The target is a putative pre-16S rRNA nuclease from Burkholderiales. The binding site spans its N-terminal segment, neighboring strands and loops, and the end of a helix, mixing hydrophobic side chains with polar and acidic ones.

Target sequence: MPNEDSNPITIVLGFDYGTKRIGVAVGNSLTGSAQAMSVIHNTNSEQALQKIKELISEWQPNCLVVGLPMHPDGAEHGMTKRSRSFGQELTKQFGKPVHFVDERYSSVLLEQDTQYQGSVDSHAAGLLLEQFFREHGQSLNE

The starting design is a 78-residue helical minibinder: SEPERQAAEADRRMREAVETEPSKEAARRALRNILQEHIRRFLRRYRGIEGTPLYERMRAAYLQRLMDILAKYLRQLQ

Predicted starting complex, target first:
Amino acid sequence: MPNEDSNPITIVLGFDYGTKRIGVAVGNSLTGSAQAMSVIHNTNSEQALQKIKELISEWQPNCLVVGLPMHPDGAEHGMTKRSRSFGQELTKQFGKPVHFVDERYSSVLLEQDTQYQGSVDSHAAGLLLEQFFREHGQSLNE
Amino acid sequence: SEPERQAAEADRRMREAVETEPSKEAARRALRNILQEHIRRFLRRYRGIEGTPLYERMRAAYLQRLMDILAKYLRQLQ
């Protein structure tokens, strides 16, 4: 029986959902670090899901992460509902657990002003993954 | 540099795993184990400068290199 001292590294894909574009990043549980990867054009949802299927097949992630944008006081809005529906569709289509990250507690908002060309969405996905690891990667490894 | 030498070793080990493991699933497990080992080696070797700007730059570059290598071999296993 494998013992807990040698827990396997987990690979996670993170998504910054938008109605026009979806930012993608990959991260690992051992370092809690993420790397921005790509941006998926989302004007056709079937096409976007096909590209996500290809990423999942390539990376074989253990789970997926999706950001939830919220009003500052915690009230939900239309993009909150859309992002949650997106995550539920990923579970339905690909059978992977999806974790949601409350974007109020991430540096994504502070870094929106950096103006990275063509990679802003994938950088944001990376920050969401790093938040996920801060919130979940500390459960047993201190 | 030592990180470049370790990345080259990781590349060689992952290539061998893809070529010699008896199944795609065994190869994927081997790839993840190799990644984990090389990350742990890095963290152990550079613990003395953890938190410095030099360490953070080295760590970011090394992790990016390792993840690029992993992606390459995972694509071959598709």
């Amino acid at each position: 029986m494998p013992n807990e001292d040698s827990n396997p590294i987990t690979i996670v894909l993170g998504f910054d959902y938008g109605t026009k574009r979806i930012g993608v990043a990959v991260g690992n549980s051992l370092t809690g670090s993420a790397q921005a990867m790509s941006v998926i054009h989302n004007t056709n949802s079937e096409q976007a899901l096909q590209k996500i299927k290809e990423l999942i097949s390539e990376w074989q992630p253990n789970c997926l992460v999706v950001g939830l944008p919220m009003h500052p006081d915690g009230a939900e809005h239309g993009m909150t509902k859309r992002s949650r529906s997106f995550g539920q569709e990923l579970t339905k289509q690909f059978g992977k657990p999806v974790h949601f990250v409350d974007e109020r507690y991430s540096s994504v908002l502070l870094e929106q002003d950096t103006q990275y060309q063509g990679s802003v969405d994938s950088h944001a996905a990376g920050l969401l993954l790093e938040q996920f690891f801060r919130e979940h990667g500390q459960s047993l490894n201190e | 540099s030592e990180p470049e030498r370790q990345a080259a070793e990781a590349d060689r080990r992952m290539r061998e795993a893809v070529e010699t493991e008896p199944s795609k699933e065994a190869a994927r497990r081997a790839l993840r184990n190799i990644l984990q080992e090389h990350i742990r080696r890095f963290l152990r070797r550079y613990r003395g400068i953890e938190g410095t700007p030099l360490y953070e730059r080295m760590r970011a570059a090394y992790l990016q290199r390792l993840m690029d290598i992993l992606a390459k071999y995972l694509r071959q296993l598709q």

Binder helix 2 lies against target Ile9, Ile11 and Leu30, while helix 3 runs from target Thr31 to Glu58 and Trp59. Each mutant is made from the best design so far, called the baseline, and compared with it. All structures and binding changes here are computed predictions, not measurements.

## Positions 28 and 36

Binder Arg28 rests against target Gln60, while binder Gln36 touches target Ile9 and Leu30 and hydrogen-bonds to the Ile9 backbone. What does Arg28→Ser + Gln36→Ile do?

Prediction: The modelled interaction gets much weaker, and the binder cannot be placed reliably. Isoleucine cannot form glutamine's hydrogen bond, a plausible cost, but either substitution could be responsible.

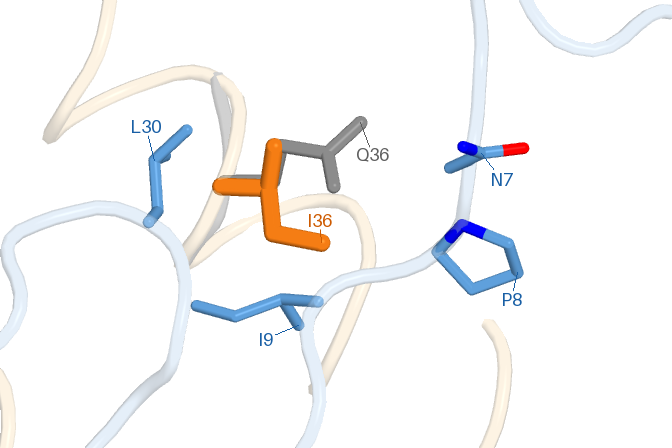
Gln36→Ile overlaid on the baseline pose, with the old side chain gray, the new one orange, and target Asn7, Pro8, Ile9 and Leu30 blue. Throughout, dashed lines are the polar contacts of just the one model drawn; the text counts only contacts that most of the models share.

## Position 35

Binder Leu35 sits against target Ile9. How does Leu35→Ser fare?

Prediction: It is a far poorer predicted binder, with no dependable pose. Small, polar serine probably cannot replace leucine's hydrophobic contact.

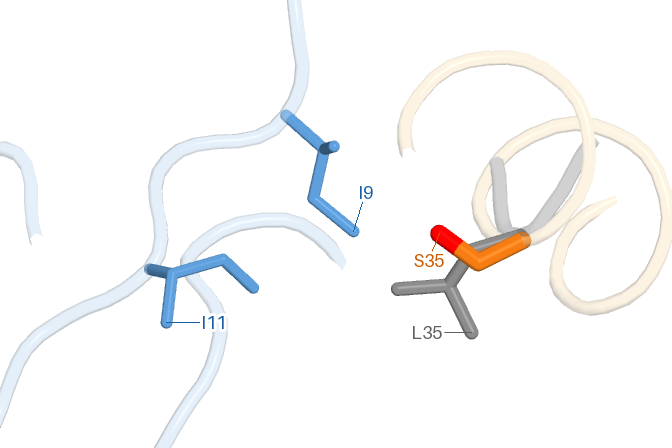
Leu35→Ser overlaid on the baseline pose, near target Ile9 and Ile11.

## Positions 28 and 36 again

What if the binder's contacts with target Gln60, Ile9 and Leu30 are instead altered by Arg28→Thr + Gln36→Ile?

Prediction: Predicted binding is reduced, and the pose is uncertain. The loss is smaller than with serine at 28, but the contacts cannot say why.

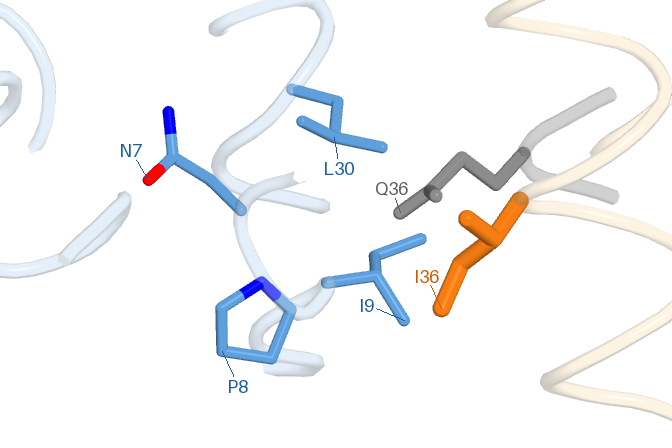
Gln36→Ile beside target Asn7, Pro8, Ile9 and Leu30.

## Positions 32 and 35

Binder Arg32 touches target Ile9 and Ile11 and hydrogen-bonds to target Asn62 and the Gln60 backbone. Binder Leu35 shares the Ile9 contact. What happens with Arg32→Lys + Leu35→Lys?

Prediction: The pair is predicted to diminish binding sharply, leaving no trustworthy pose. Lysine offers fewer hydrogen-bonding options than arginine, and at 35 it brings charge to a hydrophobic spot. Either could hurt.

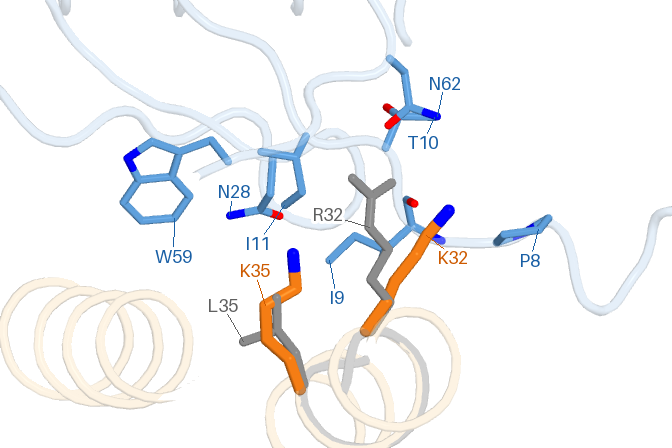
Arg32→Lys + Leu35→Lys overlaid on the baseline pose, near target Ile9, Ile11, Asn28 and Asn62.

## Position 32

Binder Arg32 combines hydrogen bonds with packing against target Ile9 and Ile11. What is the effect of Arg32→Phe?

Prediction: The modelled interaction gets weaker, and its geometry is unclear. A rigid ring may fit poorly where a flexible chain lies.

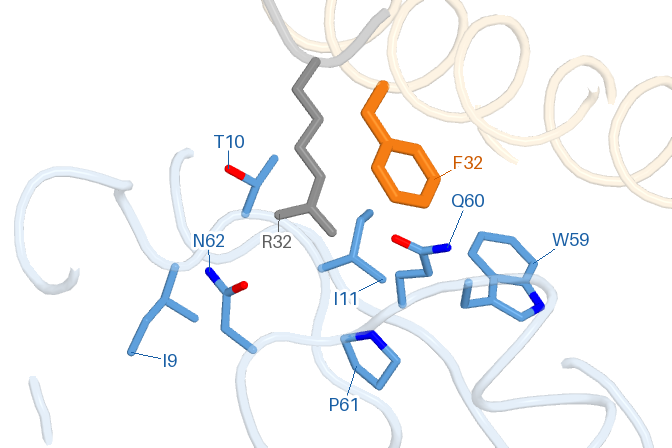
Arg32→Phe among target Ile9, Ile11, Gln60 and Asn62.

## Position 74

Binder Leu74 leans on target Glu58 and Trp59. Does switching isomers with Leu74→Ile matter?

Prediction: Predicted binding is greatly reduced, with no reliable placement. Isoleucine branches closer to the backbone and is less favorable in helices, so shape may matter as much as hydrophobicity here.

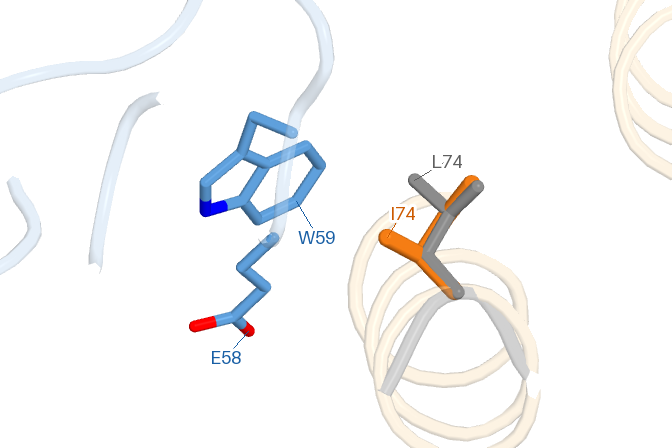
Leu74→Ile overlaid on the baseline pose, beside target Glu58 and Trp59.

## Position 71

Binder Ala71 meets target Trp59 with just a methyl group. What does Ala71→Arg do?

Prediction: It is predicted to boost binding greatly and becomes the baseline. Arginine lies against target Glu58 and Trp59 and forms a salt bridge with Glu58. The larger side chain probably helps by covering surface that alanine cannot reach.

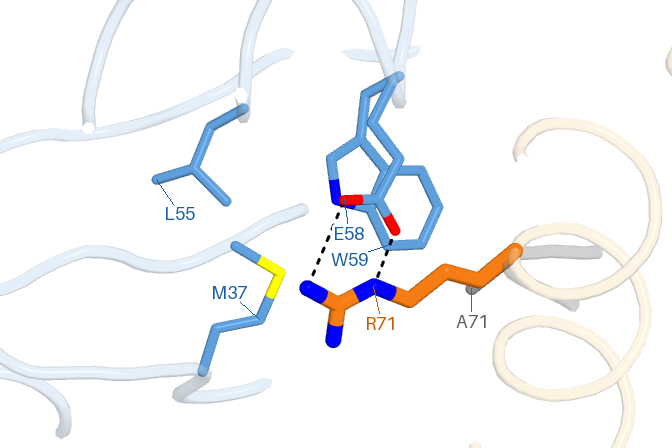
Ala71→Arg with target Met37, Leu55, Glu58 and Trp59.

## Positions 36 and 75

Binder Gln36 hydrogen-bonds to the target Ile9 backbone, and binder Arg75 forms a salt bridge with target Glu58. How does Gln36→Tyr + Arg75→His compare?

Prediction: This is a much poorer predicted binder, with an unresolved pose. Tyrosine may crowd the target loop, and short, mostly neutral histidine is unlikely to keep the salt bridge. The two effects cannot be separated.

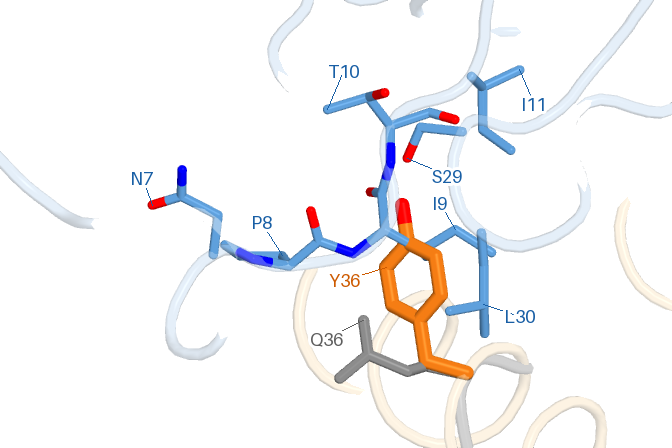
Gln36→Tyr overlaid on the baseline pose, near target Pro8, Ile9 and Leu30.

## Positions 59 and 60

Binder Arg59 hydrogen-bonds to target Ser33 and the Thr31 backbone, while binder Ala60 has no consistent partner. What follows from Arg59→Met + Ala60→Arg?

Prediction: Predicted binding is improved, and both substitutions join the baseline. Met59 settles against target Thr31 and Ser33, and Arg60 forms a salt bridge with target Glu130. The gain could come from the packing, the charge pair or both.

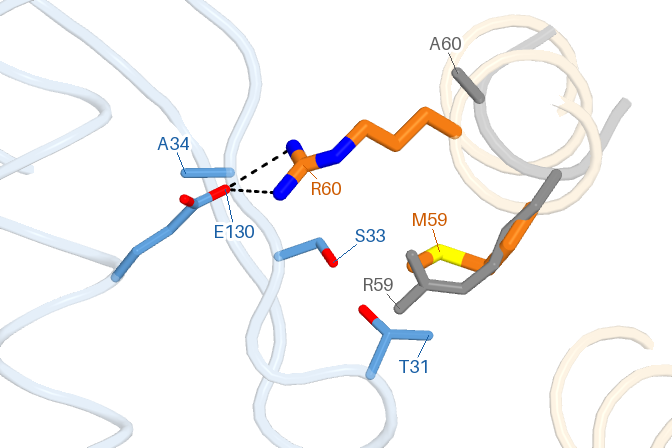
Arg59→Met + Ala60→Arg with target Thr31, Ser33 and Glu130.

## Position 36

Binder Gln36 contacts target Leu30 and hydrogen-bonds to the Ile9 backbone. What does adding a charge through Gln36→Glu do?

Prediction: Predicted binding is essentially unchanged, so Gln36 stays. Glutamate keeps those contacts in the model and touches target Pro8, while binder Arg40 gains a salt bridge with target Asp5 and contact with Leu30. A similar size and shape may explain the tolerance.

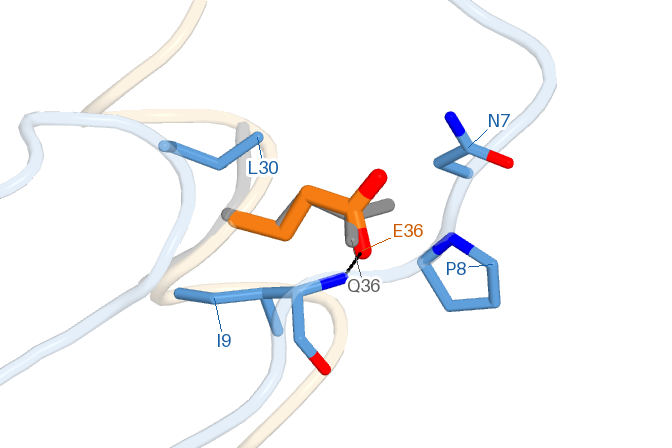
Gln36→Glu beside target Asn7, Pro8, Ile9 and Leu30.

## Position 68

Binder Asp68 only grazes target Gln35. How does Asp68→Leu fare?

Prediction: The modelled interaction gets weaker. Leucine finds no lasting partner on the target, and the contacts do not explain the loss.

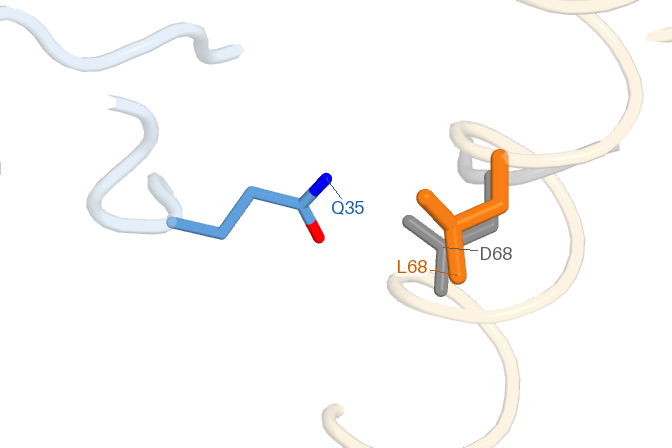
Asp68→Leu near target Gln35.

## Positions 28 and 70

Binder Arg28 now just brushes target Gln60, and binder Leu70 rests on target Trp59. What comes of Arg28→His + Leu70→Tyr?

Prediction: It is about as good a predicted binder, and the baseline stands. His28 remains marginal, and Tyr70 keeps the Trp59 contact, suggesting room for a ring. Added contacts from binder Arg32 to target Ile9 and binder Leu43 to target Leu30 bring no clear net gain.

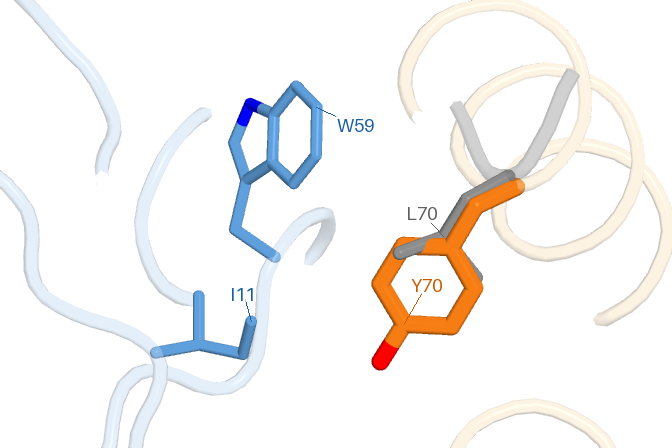
Leu70→Tyr with target Ile11 and Trp59.

## Position 63

Binder Leu63 lies against target Thr31. What happens when Leu63→Asp puts a charge there?

Prediction: The modelled interaction gets stronger, making this the new baseline. Aspartate still touches target Thr31 and now hydrogen-bonds to it and to Asn28, so it probably suits these polar neighbors better than leucine does. Binder Ile39 also reaches Thr31, while binder Met59 and Met67 lose contact with target Ser33 and Gln35, respectively.

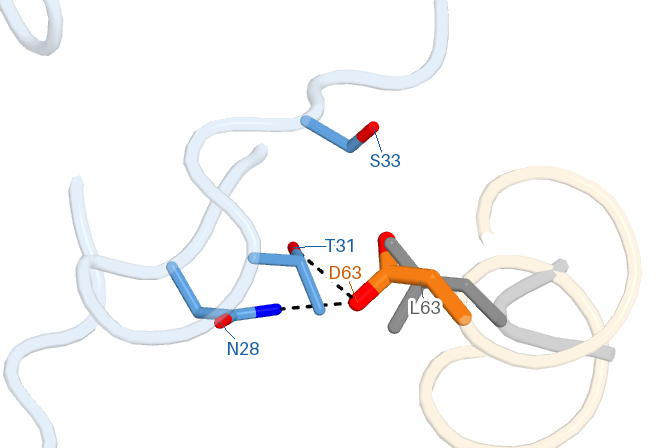
Leu63→Asp with target Asn28, Thr31 and Ser33.

## Position 35 revisited

Binder Leu35 still touches target Ile9. What does Leu35→Ser do in this baseline?

Prediction: Predicted binding is reduced, though less severely than before. Serine makes no stable target contact, and binder Met67 loses target Val26, although binder Gln78 gains a hydrogen bond to target Ser57. The substitutions carried forward may cushion the missing hydrophobic contact.

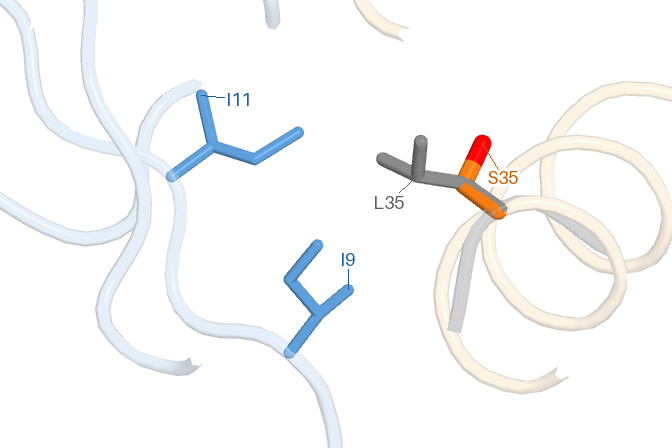
Leu35→Ser near target Ile9 and Ile11.

## Position 32 revisited

Binder Arg32 touches target Ile11 and hydrogen-bonds to target Asn62 and the backbones of Ile9 and Gln60. How does Arg32→Leu compare?

Prediction: Predicted binding is about the same, and Arg32 stays. Leucine keeps only the Ile11 contact, suggesting that the hydrogen bonds are dispensable here. It may fit better than phenylalanine, though that mutant has a different baseline.

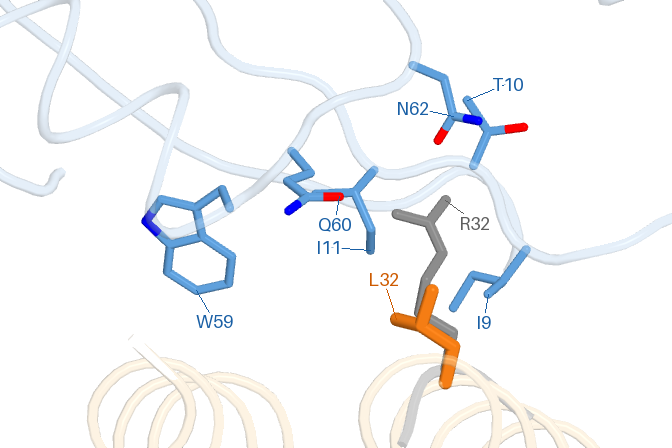
Arg32→Leu among target Ile9, Ile11, Gln60 and Asn62.

## Position 71 revisited

Binder Arg71 covers target Glu58 and Trp59 and pairs with the glutamate's charge. What does Arg71→Phe do?

Prediction: The modelled interaction holds steady, and the baseline keeps arginine. Phenylalanine covers the same residues without a salt bridge, and binder Gln78 gains a hydrogen bond to target Ser57. This suggests that bulk, more than charge, is what alanine lacks here.

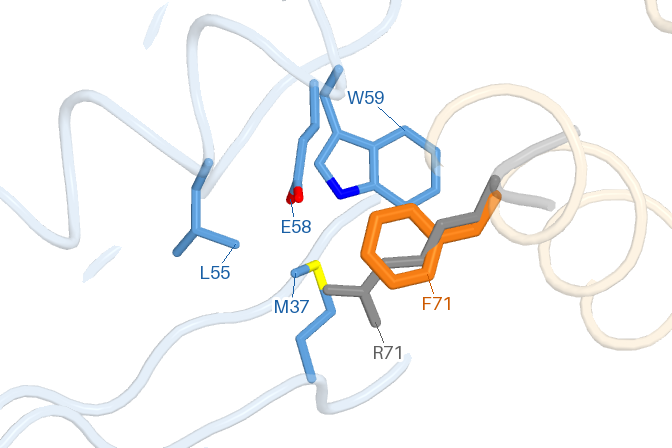
Arg71→Phe with target Met37, Leu55, Glu58 and Trp59.

## Position 59

Binder Met59 rests against target Thr31. Does Met59→Lys make a difference?

Prediction: Predicted binding is effectively unchanged, so Met59 remains. Lysine keeps the contact and hydrogen-bonds to the Thr31 backbone, while binder Gln36 loses touch with target Pro8. Either long, flexible side chain seems to serve.

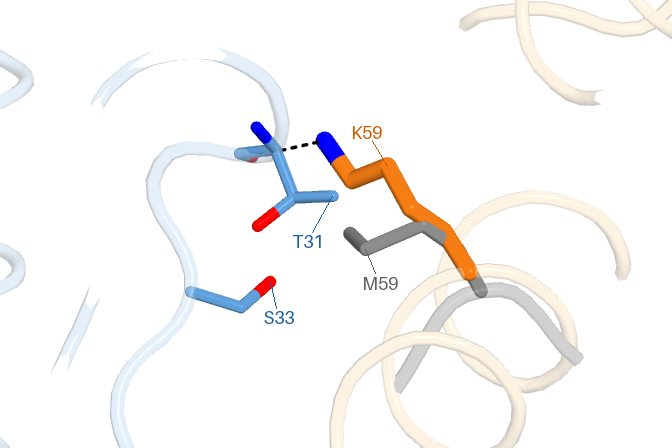
Met59→Lys beside target Thr31 and Ser33.

## An acid at position 35

Binder Leu35 makes a hydrophobic contact with target Ile9. What is the effect of Leu35→Glu?

Prediction: It is predicted to diminish binding greatly. Glutamate hydrogen-bonds to target Asn28 but leaves Ile9. Binder Gln36 loses its hold on target Pro8 and the Ile9 backbone, and binder Leu70 loses target Trp59. New contacts from binder Met59 to target Ser33 and binder Arg71 to target Met37 apparently cannot offset this wider disruption.

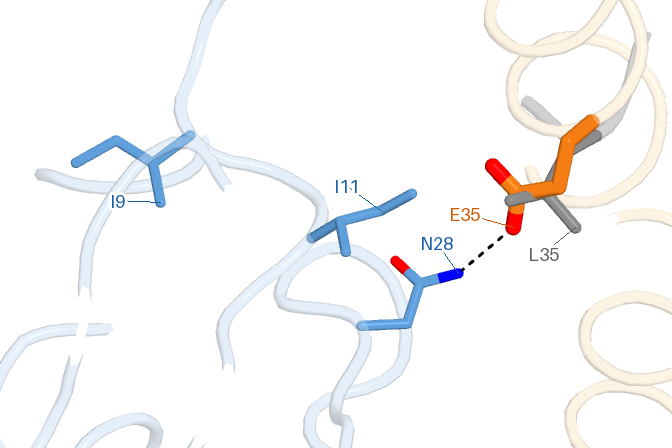
Leu35→Glu with target Ile9, Ile11 and Asn28.

## Positions 40 and 60

Binder Arg40 touches target Asp5 and Ser6 and hydrogen-bonds to the backbones of Asp5 and Asn7. Binder Arg60 pairs with target Glu130. How does Arg40→Glu + Arg60→Gln fare?

Prediction: It is a comparable predicted binder and is not carried forward. Glu40 hydrogen-bonds to target Ser6 and the Asn3 backbone, while Gln60 loses the salt bridge and merely skims target Ser33. Binder Gln36 picks up target Pro2 and Asn7, and binder Glu37 meets target Met1. The target's N-terminus seems adaptable, which may mask a cost at 60.

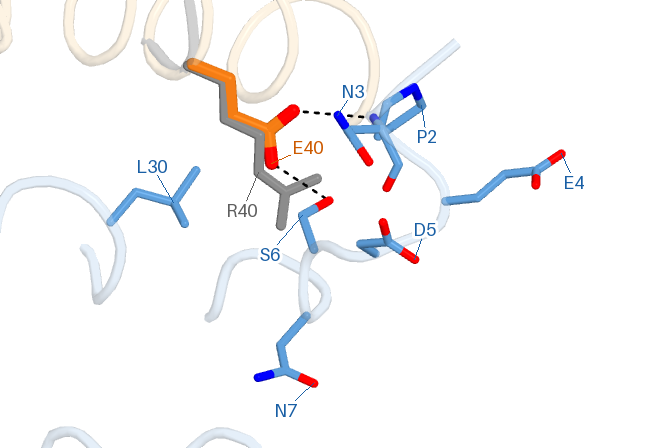
Arg40→Glu beside target Asn3, Asp5, Ser6 and Asn7.

## What this target wants

The best design carries Arg59→Met + Ala60→Arg + Leu63→Asp + Ala71→Arg. It is a far better predicted binder than the start, with a confidently modelled interface.

Final sequence: SEPERQAAEADRRMREAVETEPSKEAARRALRNILQEHIRRFLRRYRGIEGTPLYERMMRAYDQRLMDILRKYLRQLQ

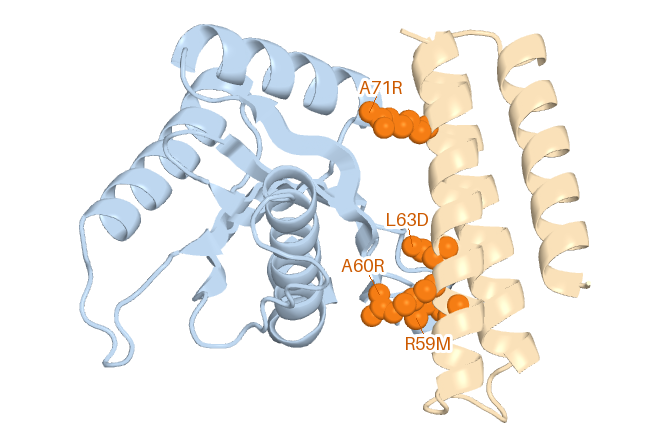
The final complex, with the target pale blue, the binder pale orange, and side chains that differ from the start as orange spheres.

Around target Glu58 and Trp59, the predictions favor broad coverage by binder helix 3. Position 71 wants a large side chain, with arginine and phenylalanine doing similarly well, flanked by Met67, Leu70, Leu74 and Arg75. Near target Asn28 and Thr31, they favor hydrogen-bonding aspartate over leucine at binder position 63. Methionine or lysine suits 59, and binder Arg60 can reach target Glu130, though that salt bridge is not shown to be essential.

On binder helix 2, the predictions favor leucine at 35 against target Ile9, glutamine or glutamate at 36, and arginine or leucine at 32 against target Ile11. They argue against serine or glutamate at 35, phenylalanine at 32, isoleucine at 74 and leucine at 68. Isoleucine and tyrosine at 36 are also suspect, but appear only alongside other substitutions. Overall, a new polar contact looks most useful where it meets polar target residues and leaves the main hydrophobic contacts intact.